The target is a restriction endonuclease from Megamonas, possibly just one domain of it.

Target sequence: MKTYIECKYWNSNKTIGREEIQKLAGAAMMDGVKNAIFITTSTYNENAFETARALNKNGFNINLWTTKDLLAFINK

Starting antibody Fv: VH: EVKLQESGPSLVKPSQTLSLTCSVTGDSVSSDHWSWIRQFPGNRLEYMGFVYSDGVTVYNPSLKSRISITRDTSKNQYYLDLNSVTTEDTAVYYCANLDGTYWGQGTTVTVSS VL: DIELTQSPATLSVTPGNSVSISCRASQSNPDVIIKADKFWYQQKSHESPRLLIKYATTLESGIPSRFSGSGSGTDFTLSINSVETEDLAVYFCQQSGILVPTFGGGTKLEIK

Modelled complex:
Amino acid sequence: MKTYIECKYWNSNKTIGREEIQKLAGAAMMDGVKNAIFITTSTYNENAFETARALNKNGFNINLWTTKDLLAFINK
Amino acid sequence: EVKLQESGPSLVKPSQTLSLTCSVTGDSVSSDHWSWIRQFPGNRLEYMGFVYSDGVTVYNPSLKSRISITRDTSKNQYYLDLNSVTTEDTAVYYCANLDGTYWGQGTTVTVSS
Amino acid sequence: DIELTQSPATLSVTPGNSVSISCRASQSNPDVIIKADKFWYQQKSHESPRLLIKYATTLESGIPSRFSGSGSGTDFTLSINSVETEDLAVYFCQQSGILVPTFGGGTKLEIK
Repeated sequence: MKTYIECKYWNSNKTIGREEIQKLAGAAMMDGVKNAIFITTSTYNENAFETARALNKNGFNINLWTTKDLLAFINK
Repeated sequence: EVKLQESGPSLVKPSQTLSLTCSVTGDSVSSDHWSWIRQFPGNRLEYMGFVYSDGVTVYNPSLKSRISITRDTSKNQYYLDLNSVTTEDTAVYYCANLDGTYWGQGTTVTVSS
Repeated sequence: DIELTQSPATLSVTPGNSVSISCRASQSNPDVIIKADKFWYQQKSHESPRLLIKYATTLESGIPSRFSGSGSGTDFTLSINSVETEDLAVYFCQQSGILVPTFGGGTKLEIK
């Protein structure tokens, strides 16, 4: 089972929006991949979450993480 | 104009803690994400870790038990503490903002008996 | 973990000629495809690194237009069109990792 991981805006205060999520999903679809994880050192806006939810209703498994989320997860 | 300046000892003995200061001028330490990067003899660069504008830290897993990055917003400084150093920690240490647009001049630290 | 392999390790060039430096991210698990932001730095002797290219293709402010970046996925390239003597330096690629960025091993550009 293949998984796409995108690390984006690592060195930026810029928020991740719909466009970036759509690009990740498009790249994954072209390779027949439904599992994708976005990881950023910044944050996601509401439109990014809406886009991930819509994609997930249509057979994707998109996960939006921040580096802080990842740290909290691994430190449990 | 944002400027970064490293300060601290140039010689540290094995098993001691290496402590460095980065002084930031031209921006607030709470308005960006700030990192420590080191360069070993032979040019290899290693990203050690960074601190978010809100104080949360992220460390290179290879250093996680030995590294601490802290800051003092009233002095507009952030710090590196690296515990239990060995000669393999001899390097030039840089402070930089996370996106790499601003770097300090670097400070050479030698770990030697 | 992501390892970056830069090639070549050393380039020697006559001023006015063009060069390319490549960087390749390792793919240790064929079931995991990692896409991350890509950067290029220049480091002259006794200086700190200087950001040249951010996000693979975007020229940093104040950097001469003879520098350019290209590539996607696991491979990316720094090109210097019409090398000048002031371009004598070591060049590093960098890529965002899952927690912290990683650097390539460097390419020394020598001027004949």

All structures here are predicted, and each change is judged by its modelled interface, not by measurement.

## Mutant 1

H:Asp99Leu + L:Phe39Arg ranks worse than the starting design, our reference. (H: and L: mark the antibody's heavy and light chains, numbered sequentially; unprefixed residues are the target's.) In CDR-H3, leucine extends the aspartate's contact with Asn11 to Tyr9 and Trp10, while the arginine only grazes Tyr9. But L:Asp37 loses its salt bridge to Lys8 and its hydrogen bond to the Tyr9 backbone. Those losses may outweigh the added contact, though we cannot say which swap is responsible.

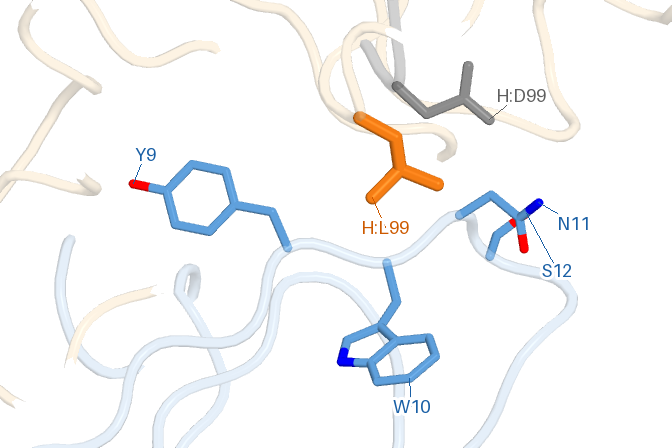
H:Asp99Leu beside Tyr9, Trp10, Asn11 and Ser12, with the old side chain gray, the new one orange and the target's residues blue. The close-ups each come from a single predicted structure, whose polar contacts are dashed; the text goes by what most predictions agree on, which may be fewer bonds.

## Mutant 2

L:Ser96Asp leaves the ranking about where it was. This CDR-L3 serine only brushes Cys7, whereas aspartate rests against Tyr9 and hydrogen-bonds to its backbone. Meanwhile L:Asp37 gives up its own bond to that backbone, so we may simply be trading partners.

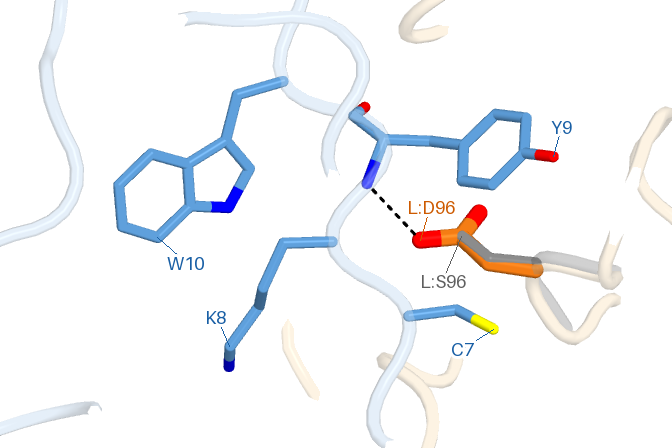
L:Ser96Asp with Cys7, Lys8, Tyr9 and Trp10.

## Mutant 3

H:Leu98Gly is computed to be roughly neutral. The CDR-H3 leucine hardly reaches Thr41, and glycine makes no lasting contact. H:Phe50 now meets Thr41 instead, suggesting that neighbors can cover for the missing side chain.

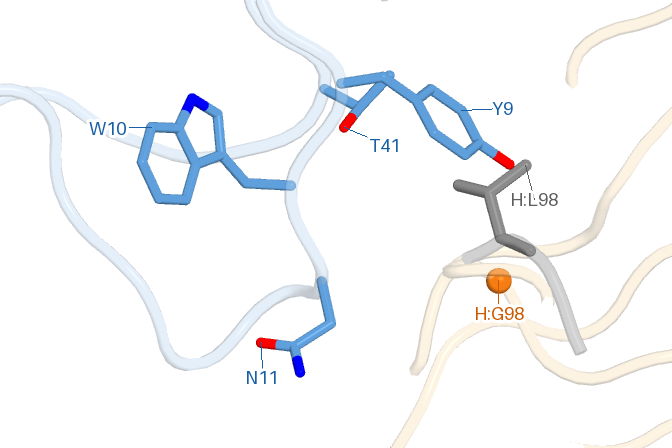
H:Leu98Gly with Tyr9, Trp10, Asn11 and Thr41.

## Mutant 4

With H:His33Asp, the model sees little difference. In CDR-H1, histidine skims Asn13 and Thr41, and aspartate skims Asn11 and Ser12. Neither engages firmly, so the new charge seems to have little to gain or lose.

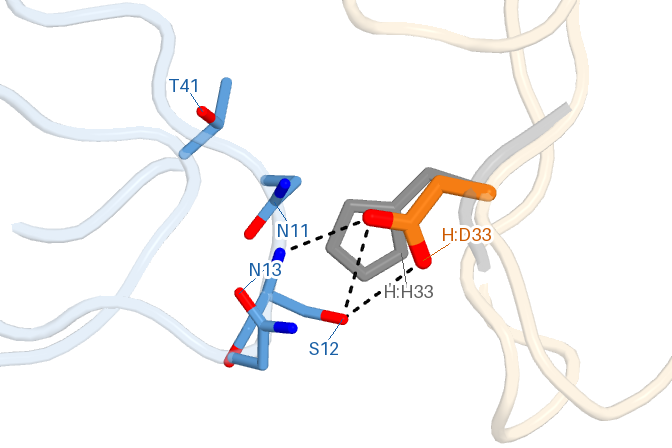
H:His33Asp with Asn11, Ser12, Asn13 and Thr41.

## Mutant 5

H:Tyr52Arg + H:Val58Asp is expected to hurt. In the reference, these CDR-H2 residues cover Thr41 and a target helix, the tyrosine meeting Thr41 and Lys68, the valine Thr67 and Leu71. The mutant cannot be placed reliably, so its contacts are unknown. Arginine near Lys68 and aspartate against a leucine are both plausible liabilities.

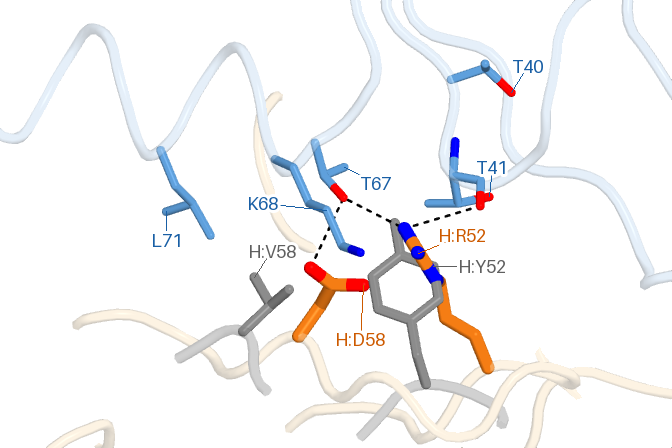
H:Tyr52Arg + H:Val58Asp with Thr41, Thr67, Lys68 and Leu71.

## Mutant 6

L:Lys35Met is computed to be favorable, and it becomes the reference. Here CDR-L1 runs along a target strand, pairing backbone to backbone as in a β-sheet. Methionine keeps the lysine's backbone bonds to Ile5 and Cys7 and its contacts with Tyr4 and Glu6, and it also reaches Ala27 on a helix. An uncharged, flexible side chain probably suits this partly nonpolar spot, even with acidic Glu6 nearby.

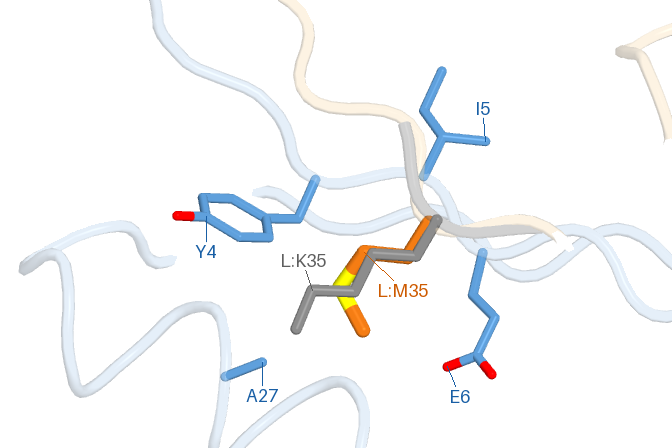
L:Lys35Met with Tyr4, Ile5, Glu6 and Ala27.

## Mutant 7

H:His33Trp + L:Ile33Met ranks about level with the new reference. Tryptophan turns a glancing contact with Thr41 into a firm one, with a hydrogen bond to its backbone. In CDR-L1, methionine preserves the backbone bonds to Thr3 and Ile5 and the contact with Tyr4, but lets go of Lys2. H:Tyr52 also loses a bond to Thr67, so gains and losses may cancel.

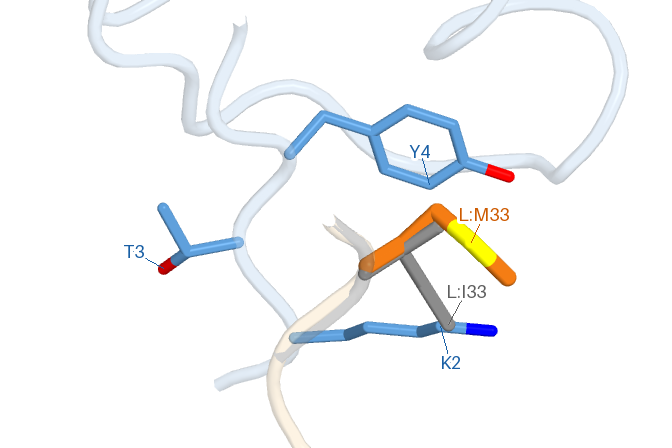
L:Ile33Met with Lys2, Thr3 and Tyr4.

## Mutant 8

L:Gly97Tyr is less likely to bind, by the model. The backbone at this CDR-L3 position still hydrogen-bonds to Tyr9, and the ring adds contact with Cys7. Across the interface, however, H:Tyr52 and H:Val56 slip from Lys68 to Thr67 and Leu71. Perhaps making room for the ring shifts the whole fit.

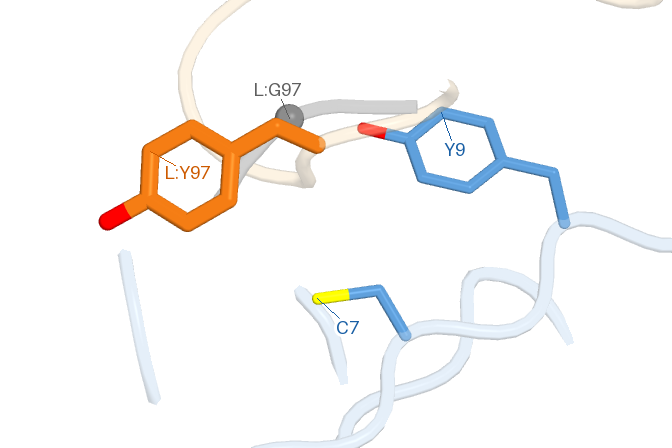
L:Gly97Tyr with Cys7 and Tyr9.

## Mutant 9

H:His33Thr + L:Ile33Trp ranks far worse. The histidine had only light contacts, while the isoleucine lay against Lys2 and Tyr4 within the strand pairing. No trustworthy arrangement emerges for the mutant. Since H:33 has tolerated other residues, a bulky tryptophan crowding the strand is the likelier cause, though the swaps are not separated.

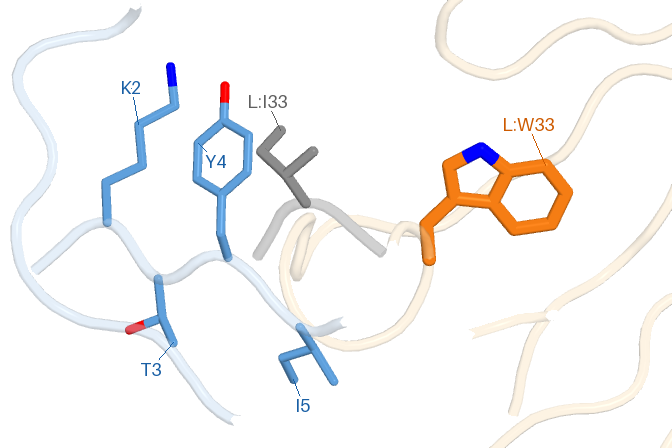
L:Ile33Trp laid onto the reference's pose, with Lys2, Thr3, Tyr4 and Ile5.

## Mutant 10

L:Ile33Phe + L:Tyr55Phe is expected to hurt badly. Again the model cannot settle on a placement. One swap removes the hydroxyl from a CDR-L2 tyrosine that leans on Trp10; the other puts a rigid ring where isoleucine met Lys2 and Tyr4. Suspicion returns to L:33, but either could contribute.

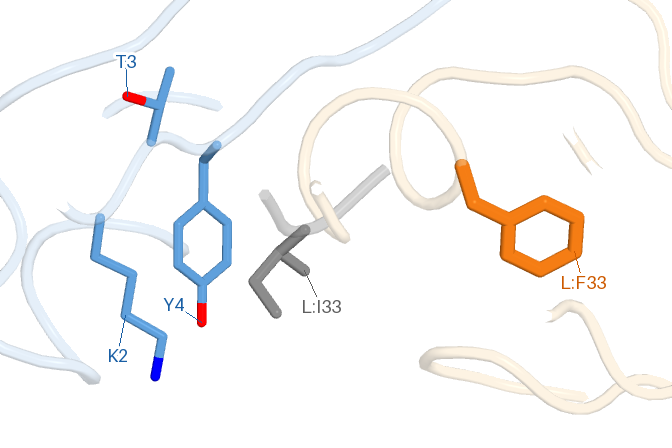
L:Ile33Phe laid onto the reference's pose, with Lys2, Thr3 and Tyr4.

## Mutant 11

L:Ile33Leu alone is computed to be strongly unfavorable. Leucine retains the backbone bonds and the Tyr4 contact but drops Lys2. Elsewhere, L:Met35 leaves Glu6 and L:Ile98 loses a backbone bond to Tyr9. Methionine also dropped Lys2, so the contacts do not fully explain so large a fall.

Shape may matter here. Isoleucine branches at its β-carbon, which favors strands, and unbranched methionine can adapt. Leucine, phenylalanine and tryptophan all branch one carbon farther out, where they may fit poorly.

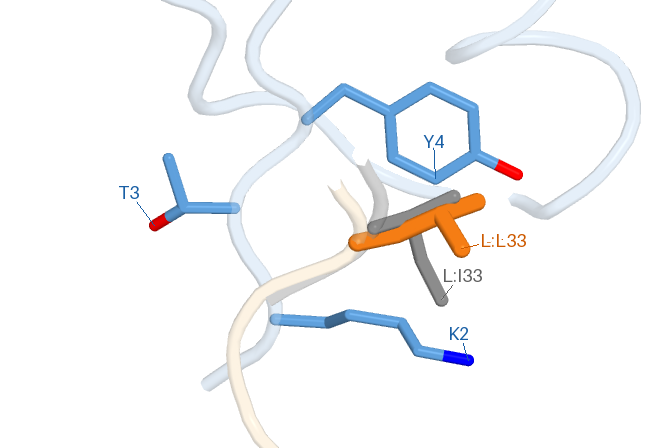
L:Ile33Leu with Lys2, Thr3 and Tyr4.

## Mutant 12

H:Asp54Ser + H:Leu98Ile neither helps nor hurts appreciably in the prediction. Serine gives up the CDR-H2 salt bridge to Lys68. Isoleucine keeps the contact that leucine makes with Tyr9 in this reference, but not the one with Thr41. The salt bridge appears dispensable, although a new bond from H:His33 to the Trp10 backbone may compensate.

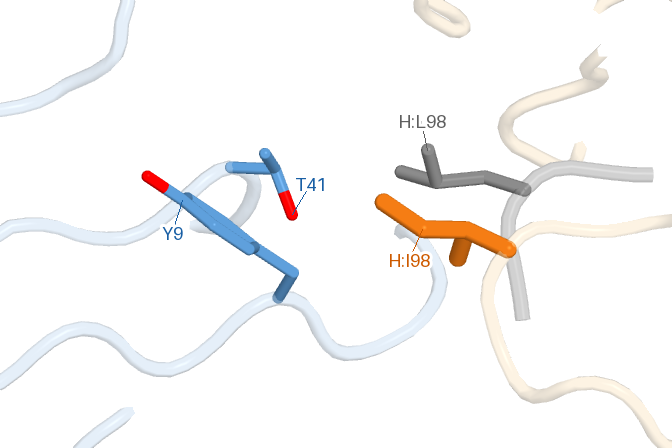
H:Leu98Ile with Tyr9 and Thr41.

## Mutant 13

H:Tyr52Leu ranks better and takes over as the reference. Leucine gives up the tyrosine's Lys68 contact and hydrogen bond to Thr67, and nestles against Thr41 and Thr67, whose methyl groups suit a nonpolar partner. CDR-H1 gains too: H:Ser31 hydrogen-bonds to Ser12, and H:His33 to the Trp10 backbone. The smaller side chain may let the heavy chain sit closer to this target loop.

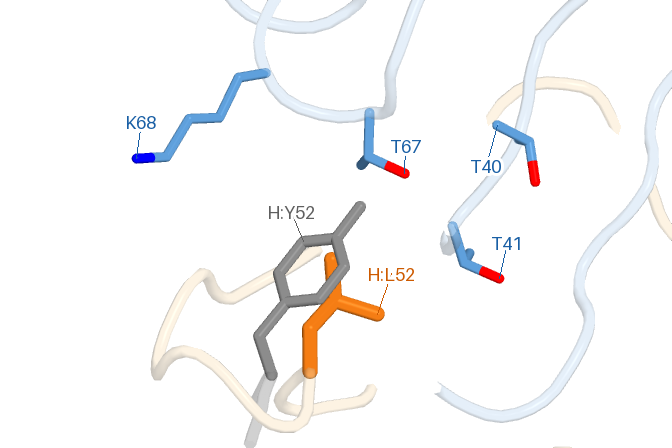
H:Tyr52Leu with Thr40, Thr41, Thr67 and Lys68.

## Mutant 14

The model finds H:Asp54Trp unfavorable. By now the aspartate only brushes Lys68. Tryptophan reaches Thr41, but H:Val56 loses its hold on Lys68. Given that serine was tolerated earlier, added bulk is a likelier problem than lost charge.

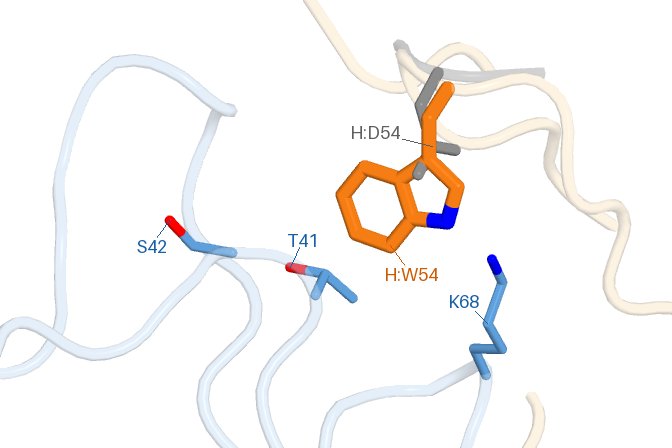
H:Asp54Trp with Thr41, Ser42 and Lys68.

## Mutant 15

L:Ser96Asp + L:Pro101Trp is expected to help, and both swaps are kept. In CDR-L3, the serine scarcely met Tyr9 and the proline had no steady contact; now both replacements press against it. H:His33 gains a hydrogen bond to Thr41, and L:Met35 reaches Leu24. There are costs: the L:Met35 backbone bond to Cys7 and the H:Ser31 bond to Ser12 disappear, and L:Asp37 comes near the like-charged Glu6.

The aspartate alone was neutral on the starting design, which hints that tryptophan's broad ring matters. But tryptophan is never tried alone, so the credit stays with the pair.

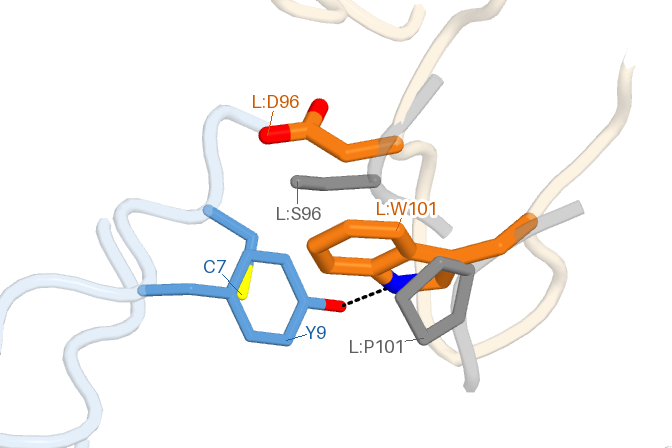
L:Ser96Asp + L:Pro101Trp with Cys7 and Tyr9.

## What the target wants

The best design carries H:Tyr52Leu + L:Lys35Met + L:Ser96Asp + L:Pro101Trp. It ranks far better than the start, and its interface is predicted with confidence.

Final sequence: VH: EVKLQESGPSLVKPSQTLSLTCSVTGDSVSSDHWSWIRQFPGNRLEYMGFVLSDGVTVYNPSLKSRISITRDTSKNQYYLDLNSVTTEDTAVYYCANLDGTYWGQGTTVTVSS VL: DIELTQSPATLSVTPGNSVSISCRASQSNPDVIIMADKFWYQQKSHESPRLLIKYATTLESGIPSRFSGSGSGTDFTLSINSVETEDLAVYFCQQDGILVWTFGGGTKLEIK

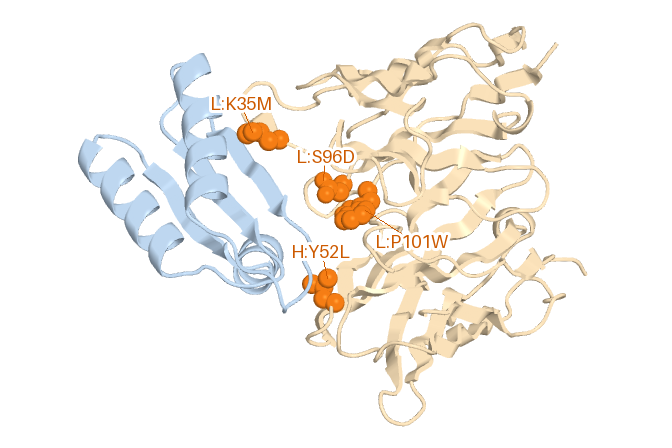
The final complex, with the target pale blue, the binder pale orange and the side chains that differ from the start as orange spheres.

The predictions favor a CDR-L1 that pairs with the target's strand, through the backbones of L:Asp31, L:Ile33 and L:Met35. They favor isoleucine at L:33 and an uncharged, flexible methionine at L:35, reaching toward Leu24 and Ala27. L:Asp37 supplies a salt bridge to Lys8.

Tyr9 is best surrounded, by H:Phe50, H:Leu98, L:Asp96 and L:Trp101, with a small glycine at L:97 hydrogen-bonding through its backbone. Around Thr41 and the helix from Thr67 onward, the model prefers modest nonpolar side chains: H:Leu52, H:Val56, L:Ile98 and L:Leu99. H:33 and H:98 appear more forgiving.

The predictions argue against leucine at L:33, and probably aromatic rings there too, against bulk at L:97 or H:54, and against charging H:52 and H:58 together. Added contact is not enough in itself: several mutants gain it locally, lose interactions elsewhere and rank worse.